# Antibody substitutions against a *Pantoea piersonii* YmgB/AriR family protein

The binder covers a largely helical surface on the YmgB/AriR family biofilm development regulator of *Pantoea piersonii*. Leucine, tyrosine and phenylalanine side chains lie there among lysines, arginines and glutamates.

Target sequence: MSDKSSEMLLCTLKEKALSDEAAVRYLTIGMIVCELIRAEKPVSRKSICCKLLKRLEQTQDKEEERIYYRLFRMLFGRQ

Starting antibody Fv: VH: EVKLVESGGGLVQPGGSLSLSCAASGFASDDVAETWVRQPPGKALEWLALIKSEENGLTTEYSASVKGRFTISRDNSQSILYLQMNALRAEDSATYYCTRNLGDLNFPLYWGQGTTLTVSS VL: DIQMTQSPASLSVSVGETVTITCRATKNIGNWLAWYQQKQGRSPQLLVYAASILRDGVPSRFSGSGSGTQFSLRINSLQSEDFGNYYCQHAYNPRITFGGGTKLEIK

Here is the predicted structure of the unmutated complex.
């Protein structure tokens, strides 16, 4: 398996996702899931939210902050 | 990280009016709901008012204790939240906190340090 | 409006003990509940949201549980920095309310 091919595909997806907010949200969730899997941690709404809140509190980019808030809404849905 | 700073508290006579403001420094998204919560000395927290994000129509909600006397508003261009308080009473004496919620979810995430209002003759 | 009944109103305990604080809602609120810690002279800080999800940086000795109308905050192996006031808060709708608070004091 070529790690370079996978990295190139991911980079291409990130570039395309920058033009579509929904795609950026999905890519962000995907990166969090990959991070959890590499750390051998469970993948759940709880663990995703923990990683997401860490990112939210560390970001200094308004567009990233907006994406993270919309991800929280998506993960919890309407109430 | 967003930092919230309330201002405008002080000493006011019963029946008076006062306007509080809450400035956000650092990165502050307009996509969040904002609230005011107060705490009388030695007492529990009491939610007062909420204003939704512009995307959600800037709609407001008020607790029964302040409805008709207090008005919440926001200026997204300056990242400032306001609370206009009229017809103040002794029981309005408290520390007032502004909050920014976890987006449009009703969980106050960021809290200011508080500003103190004393209503006495 | 939904009311939150919190108990006990106060606890006097020693470092190392395990404590449980409970909160009851007058209506089924699902998992729409948060817990806050407020140390003396400071503003409240979010500890737990959605009943059981810890805010980043909150020690694992804290855990939230419950759903519907009954909720608990458990603090295992209590540390000196854990003393202060604790509040539950329903997030079911925009008209949020807080519990009456629990004062956790060192014995």
């Amino acid at each position: 398996m070529s790690d370079k091919s996978s990295e190139m595909l991911l980079c291409t997806l990130k570039e395309k996702a920058l033009s579509d907010e929904a795609a950026v949200r999905y890519l962000t969730i995907g990166m969090i899931v990959c991070e959890l899997i590499r750390a051998e941690k469970p993948v759940s709404r709880k663990s995703i939210c923990c990683k997401l809140l860490k990112r939210l509190e560390q970001t200094q980019d308004k567009e990233e902050e907006r994406i993270y808030y919309r991800l929280f809404r998506m993960l919890f849905g309407r109430q | 990280e967003v930092k919230l700073v309330e201002s405008g508290g002080g000493l006011v006579q019963p029946g008076g009016s006062l306007s509080l403001s809450c400035a956000a420094s650092g990165f502050a998204s307009d996509d969040v709901a904002e609230t005011w919560v107060r705490q009388p000395p030695g007492k529990a927290l009491e939610w007062l008012a909420l204003i939704k994000s512009e995307e959600n129509g800037l709609t407001t909600e008020y607790s029964a204790s302040v409805k008709g006397r207090f008005t919440i508003s926001r200026d997204n261009s300056q990242s400032i939240l306001y609370l206009q308080m009229n017809a103040l009473r002794a029981e309005d004496s408290a520390t007032y906190y502004c909050t920014r919620n976890l987006g449009d979810l009703n969980f106050p995430l960021y809290w200011g340090q508080g500003t103190t209002l004393t209503v006495s003759s | 409006d939904i009311q939150m009944t919190q108990s006990p109103a106060s606890l006097s305990v020693s470092v190392g003990e395990t404590v449980t604080i409970t909160c009851r809602a007058t209506k089924n609120i699902g998992n729409w509940l948060a817990w806050y810690q407020q140390k003396q002279g400071r503003s409240p800080q979010l500890l737990v949201y959605a009943a059981s999800i810890l805010r980043d940086g909150v020690p694992s000795r804290f855990s939230g549980s419950g759903s519907g109308t009954q909720f608990s905050l458990r603090i295992n192996s209590l540390q000196s920095e854990d003393f202060g006031n604790y509040y539950c808060q329903h997030a079911y709708n925009p008209r949020i309310t807080f519990g009456g608070g629990t004062k956790l004091e060192i014995k």

All structures and binding effects here are computed, not measured. Binder residues are tagged HC (heavy chain) or LC (light chain), untagged residues are the target's, and numbering is sequential along each chain. Each mutant is built on and compared with the incumbent, the best design so far.

## HC Val32 to Tyr

The HC Val32 to Tyr mutant is predicted to be far less able to bind the target. In CDR-H1, the valine rests against target Tyr69, whereas the mutant cannot be placed reliably. The site probably lacks room for a second aromatic ring, and valine stays.

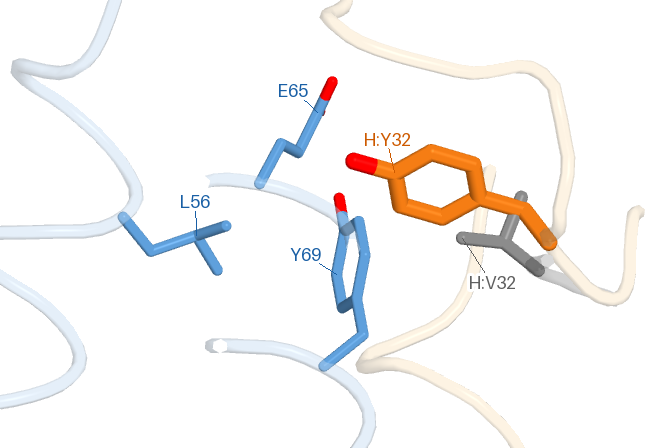
HC Val32 to Tyr overlaid on the earlier pose, with the old side chain gray, the new one orange and target Leu56, Glu65 and Tyr69 blue. Dashes in these pictures mark polar contacts in a single prediction; the text goes by what most predictions agree on, which may be fewer bonds.

## LC Arg55 to His and LC Asp56 to Gln

The short version for LC Arg55 to His with LC Asp56 to Gln: much worse predicted binding. In CDR-L2, the arginine lies against target Leu53 and forms a salt bridge with Glu57. The aspartate touches Lys54 but sits near the like-charged Glu57.

The mutant has no dependable pose and is dropped. Losing the salt bridge may outweigh any relief from repulsion, though the two effects are not separated.

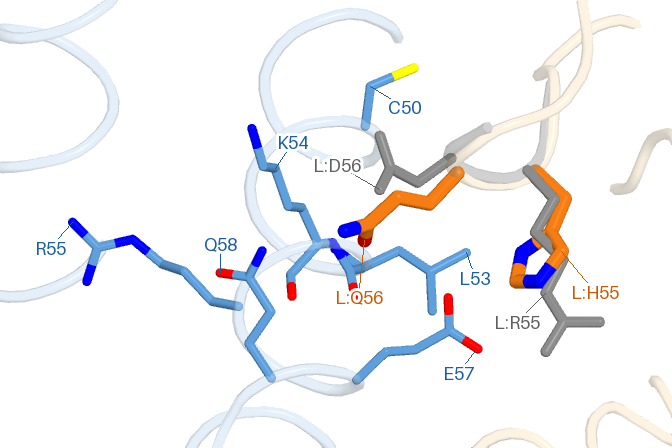
LC Arg55 to His and LC Asp56 to Gln on the earlier pose, near target Leu53, Lys54 and Glu57.

## HC Tyr110 to Leu

With HC Tyr110 to Leu, the modelled interaction loses much of its strength against the incumbent. This CDR-H3 tyrosine only grazes target Glu57 and Tyr69, so its contacts do not explain why the mutant's placement becomes uncertain. The ring may support the loop itself, and it is retained.

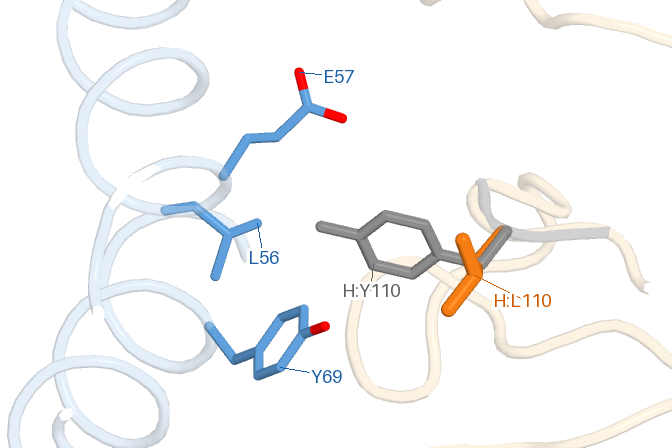
HC Tyr110 to Leu on the earlier pose, with target Leu56, Glu57 and Tyr69.

## HC Ser53 to Asn and LC Ile53 to Leu

HC Ser53 to Asn with LC Ile53 to Leu is expected to leave the binder about as able to bind. The HC position, in CDR-H2, makes no lasting contact either way. In CDR-L2, leucine covers target Lys46, Cys49 and Phe76 as isoleucine does, suggesting that either aliphatic shape fits. The incumbent stands.

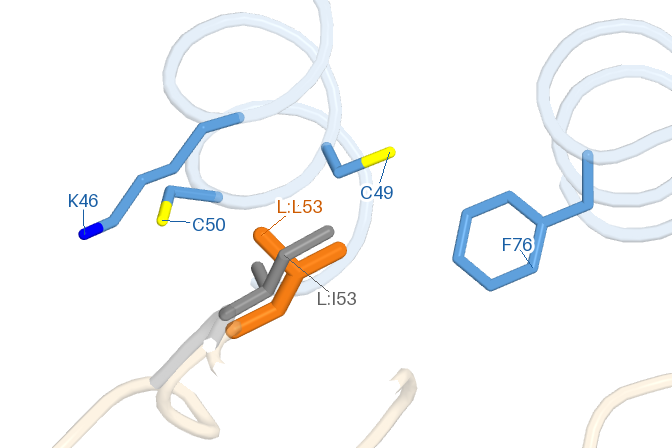
LC Ile53 to Leu beside target Lys46, Cys49, Cys50 and Phe76.

## LC Ala50 to Pro

For LC Ala50 to Pro, the prediction is worse binding. The CDR-L2 alanine sits against target Phe76, and the proline mutant yields no trustworthy arrangement. Proline may crowd that ring or strain the loop backbone, and it is not kept.

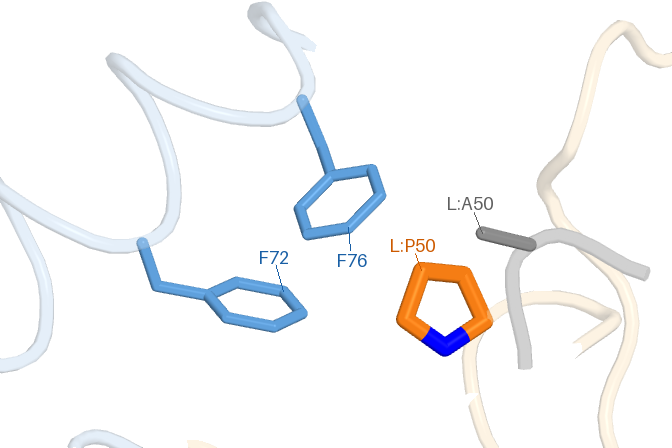
LC Ala50 to Pro with target Phe72 and Phe76.

## LC Ser52 to Glu

The LC Ser52 to Glu mutant roughly keeps the incumbent's computed binding strength. Both side chains merely brush target Lys46 from CDR-L2. Elsewhere, HC Leu105 gains packing and HC Asn106 gains hydrogen bonding with Gln79, without evident benefit. The substitution is set aside.

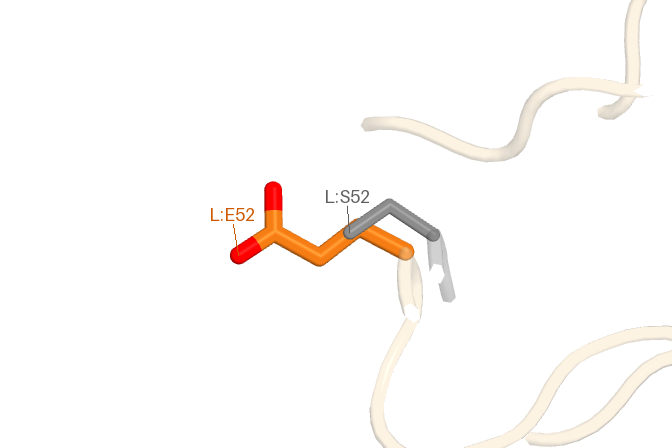
LC Ser52 to Glu, with no target residue close enough to draw.

## HC Leu109 to Met and LC Asp56 to Asn

HC Leu109 to Met with LC Asp56 to Asn is predicted to leave the binder less able to bind. The CDR-H3 leucine meets target Leu53 and the aspartate meets Lys54, but the mutant's contacts cannot be assigned with confidence. Flexible methionine may fit less snugly, or the acid may help near the lysine. Neither substitution is kept.

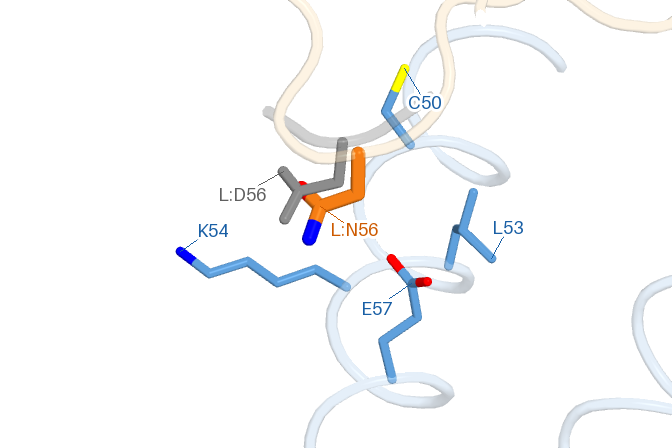
LC Asp56 to Asn on the earlier pose, with target Cys50, Leu53, Lys54 and Glu57.

## HC Asp31 to Tyr and LC Trp32 to Phe

The short version for HC Asp31 to Tyr with LC Trp32 to Phe: better predicted binding. In CDR-H1, tyrosine gives up the salt bridge to target Arg66 but still lies against that residue. In CDR-L1, tryptophan covers Phe76 and Gln79, while phenylalanine only skims Phe76. HC Ser29 also loses contact with Glu65.

These losses do not explain the gain, although an aromatic face can suit an arginine. Both substitutions enter the incumbent, with the credit unresolved.

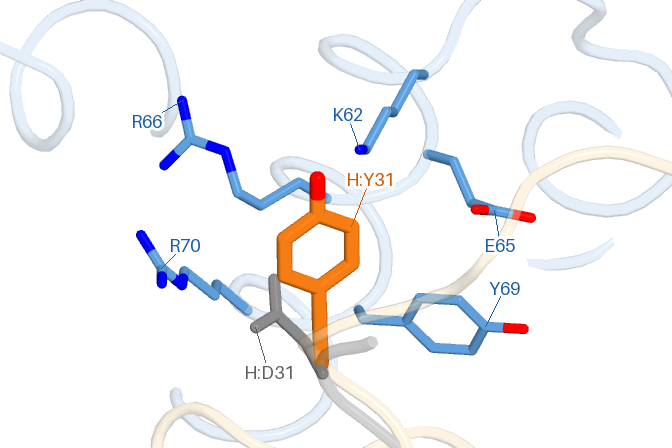
HC Asp31 to Tyr among target Lys62, Glu65, Arg66, Tyr69 and Arg70.

## HC Tyr31 to Asp and HC Glu34 to Met

With HC Tyr31 to Asp and HC Glu34 to Met, the modelled interaction loses strength. The restored aspartate does not hold target Arg66, and HC position 34, also in CDR-H1, has no steady partner either way. HC Ala28 and HC Ser29 gain contacts around Glu65, while HC Glu55 loses its salt bridge to Arg73.

This fits a useful role for the tyrosine, though methionine could also be responsible. The incumbent is unchanged.

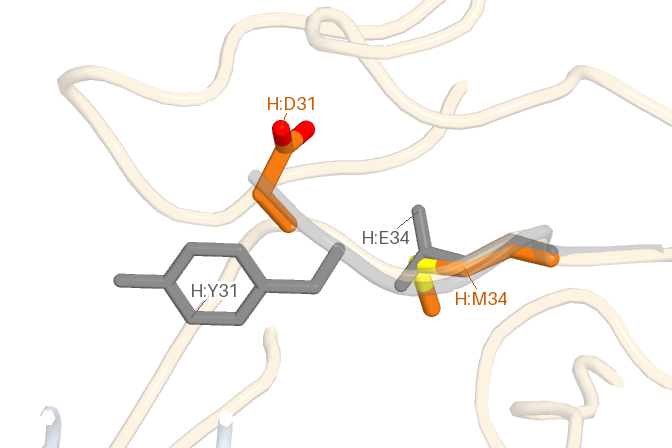
HC Tyr31 to Asp and HC Glu34 to Met, with the old binder overlaid on the new pose and no target residue near enough to draw.

## LC Asn31 to Asp

The LC Asn31 to Asp mutant is expected to be better able to bind the target. The CDR-L1 asparagine has no stable partner, whereas aspartate forms a salt bridge with target Arg45. Adding a complementary charge at nearly constant size plausibly explains the gain, and this mutant becomes the incumbent.

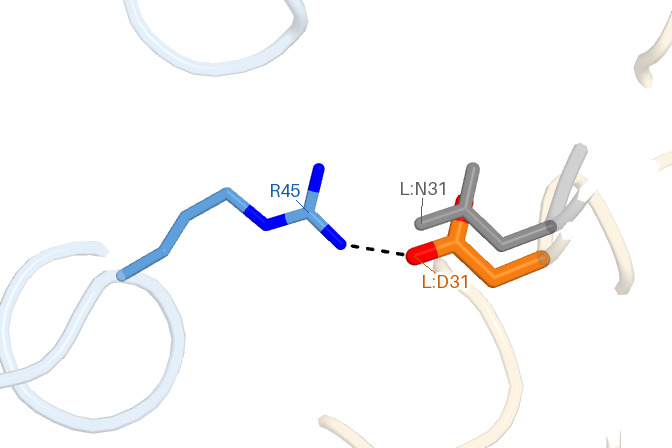
LC Asn31 to Asp with target Arg45.

## HC Glu34 to Ser and LC Ser52 to Asp

For HC Glu34 to Ser with LC Ser52 to Asp, the prediction is better binding. HC position 34 still makes no steady contact. LC Asp52 preserves a backbone hydrogen bond with target Lys46 and now also packs against it. HC Ala28 gains a backbone hydrogen bond with Glu65, HC Tyr31 reaches Lys62, and LC Tyr49 leaves Phe76.

An acid suits a neighbouring lysine, but glutamate here made little difference earlier, so side-chain length or the HC substitution may matter. Both substitutions carry forward.

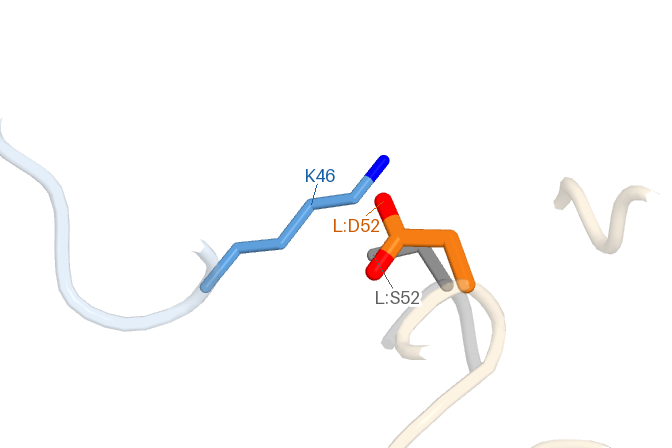
LC Ser52 to Asp with target Lys46.

## HC Phe27 to Tyr and HC Leu102 to Met

With HC Phe27 to Tyr and HC Leu102 to Met, the computed interaction weakens sharply. The CDR-H1 ring keeps target Gln60 and Lys62 but loses Asp61 and Glu65. In CDR-H3, methionine keeps Phe72 but loses Tyr69. LC Tyr49 also leaves Phe72, while LC Tyr92 gains a backbone hydrogen bond with Arg78. Thinner packing at either site could be the cause, and the pair is dropped.

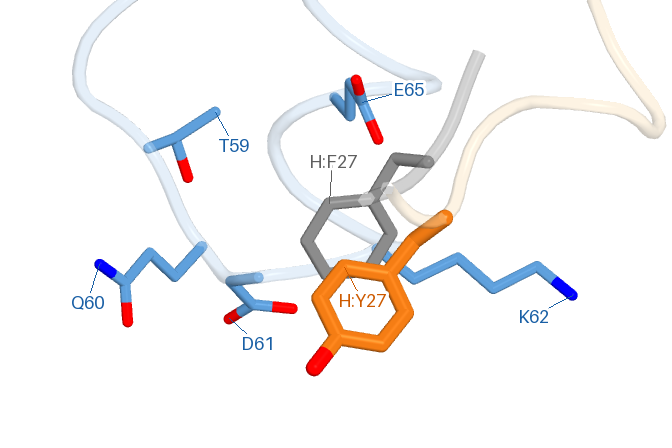
HC Phe27 to Tyr with target Thr59, Gln60, Asp61, Lys62 and Glu65.

## LC Ala50 to Val

LC Ala50 to Val is predicted to leave the binder less able to bind. Valine still touches target Phe76, but LC Phe32 loses that ring and LC Tyr49 loses its packing against Cys49. Together with the proline result, this suggests that extra bulk disturbs the neighbours. Alanine stays.

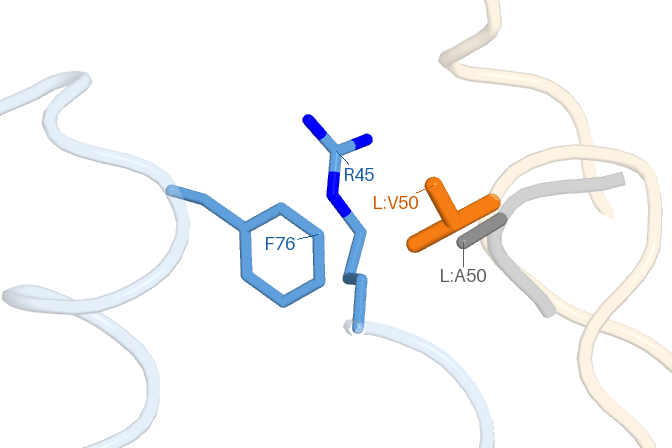
LC Ala50 to Val with target Arg45 and Phe76.

## HC Leu102 to Val

The short version for HC Leu102 to Val: far worse predicted binding. The shorter side chain retains target Phe72 but misses Tyr69. Other contacts loosen at Glu65, Lys62 and Cys49, despite new LC packing at Phe76 and Cys50. Methionine also loses Tyr69, so leucine's shape seems suited to spanning both rings, and it stays.

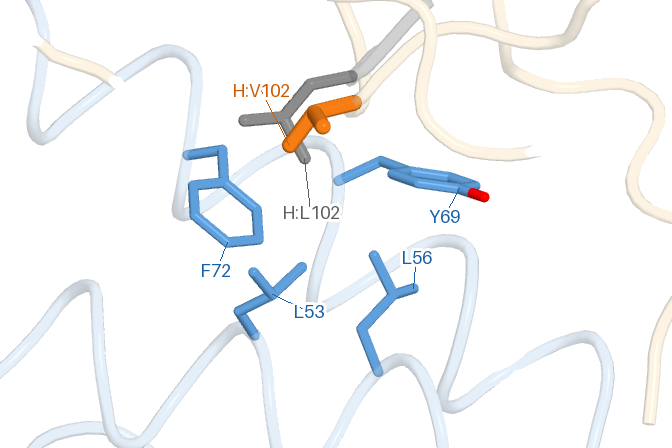
HC Leu102 to Val with target Leu53, Leu56, Tyr69 and Phe72.

## HC Asn101 to Val and HC Asp104 to Tyr

With HC Asn101 to Val and HC Asp104 to Tyr, the modelled interaction falls far below the incumbent's strength. In CDR-H3, the asparagine scarcely reaches target Tyr69, while the aspartate lies against Arg73 in a salt bridge. No reliable pose emerges, and the pair is discarded. The lost charge is a plausible cause, but valine could also reshape the loop.

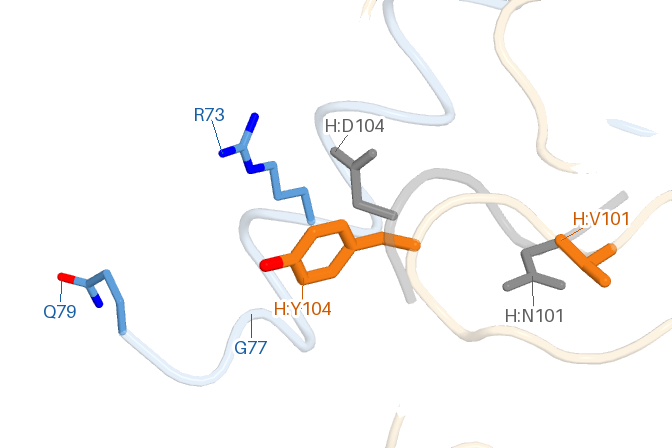
HC Asn101 to Val and HC Asp104 to Tyr with target Arg73, Gly77 and Gln79.

## HC Leu105 to Asp and LC Arg55 to Glu

HC Leu105 to Asp with LC Arg55 to Glu is expected to leave the binder much less able to bind. The CDR-H3 leucine covers target Phe72 and Phe76, and the arginine engages Leu53 and Glu57. The mutant's position is uncertain, but the old geometry would put one acid against hydrophobic rings and the other beside a like charge. Either could be costly, and neither is kept.

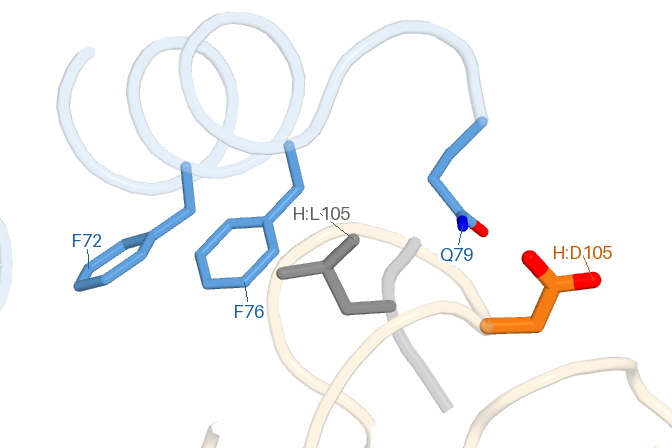
HC Leu105 to Asp on the earlier pose, with target Phe72, Phe76 and Gln79.

## The resulting design

The best design carries HC Asp31 to Tyr, HC Glu34 to Ser, LC Asn31 to Asp, LC Trp32 to Phe and LC Ser52 to Asp. It is predicted to bind far better than the start, with moderate confidence in the modelled interface.

Final sequence: VH: EVKLVESGGGLVQPGGSLSLSCAASGFASDYVASTWVRQPPGKALEWLALIKSEENGLTTEYSASVKGRFTISRDNSQSILYLQMNALRAEDSATYYCTRNLGDLNFPLYWGQGTTLTVSS VL: DIQMTQSPASLSVSVGETVTITCRATKNIGDFLAWYQQKQGRSPQLLVYAADILRDGVPSRFSGSGSGTQFSLRINSLQSEDFGNYYCQHAYNPRITFGGGTKLEIK

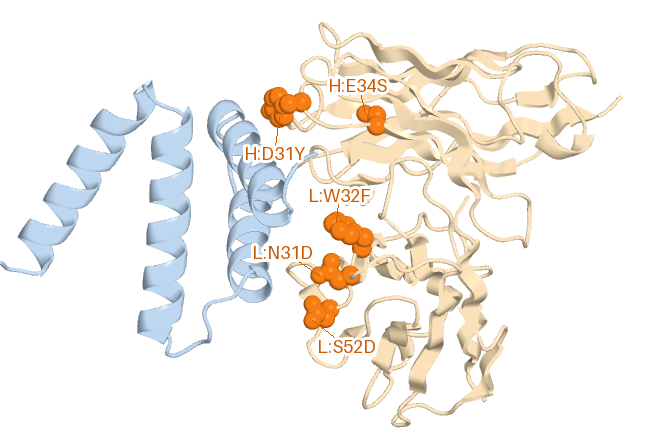
The final complex, with the target pale blue, the binder pale orange and side chains that differ from the start as orange spheres.

## What this target wants

The predictions favor a closely fitted hydrophobic centre. HC Leu102 spans target Tyr69 and Phe72, HC Leu105 spans Phe72 and Phe76, and HC Leu109 and framework LC Tyr49 meet Leu53. Compact residues suit HC Val32 and LC Ala50, while LC position 53 appears to accept isoleucine or leucine. Aromatic HC Phe27 and HC Tyr31 cover the region around Lys62 and Glu65.

Around that centre, they favor complementary charges: LC Asp31 at target Arg45, LC Asp52 near Lys46, HC Asp30 at Lys62, HC Glu55 at Arg70 and Arg73, HC Asp104 at Arg73, and LC Arg55 at Glu57. Of these, only the benefit of LC Asp31 is shown in isolation.

They disfavor enlarging the compact positions, reshaping HC Leu102 and trading HC Tyr110 for leucine. Paired substitutions also argue, less directly, against putting an acid on the aromatic patch or removing the salt bridges of HC Asp104 and LC Arg55.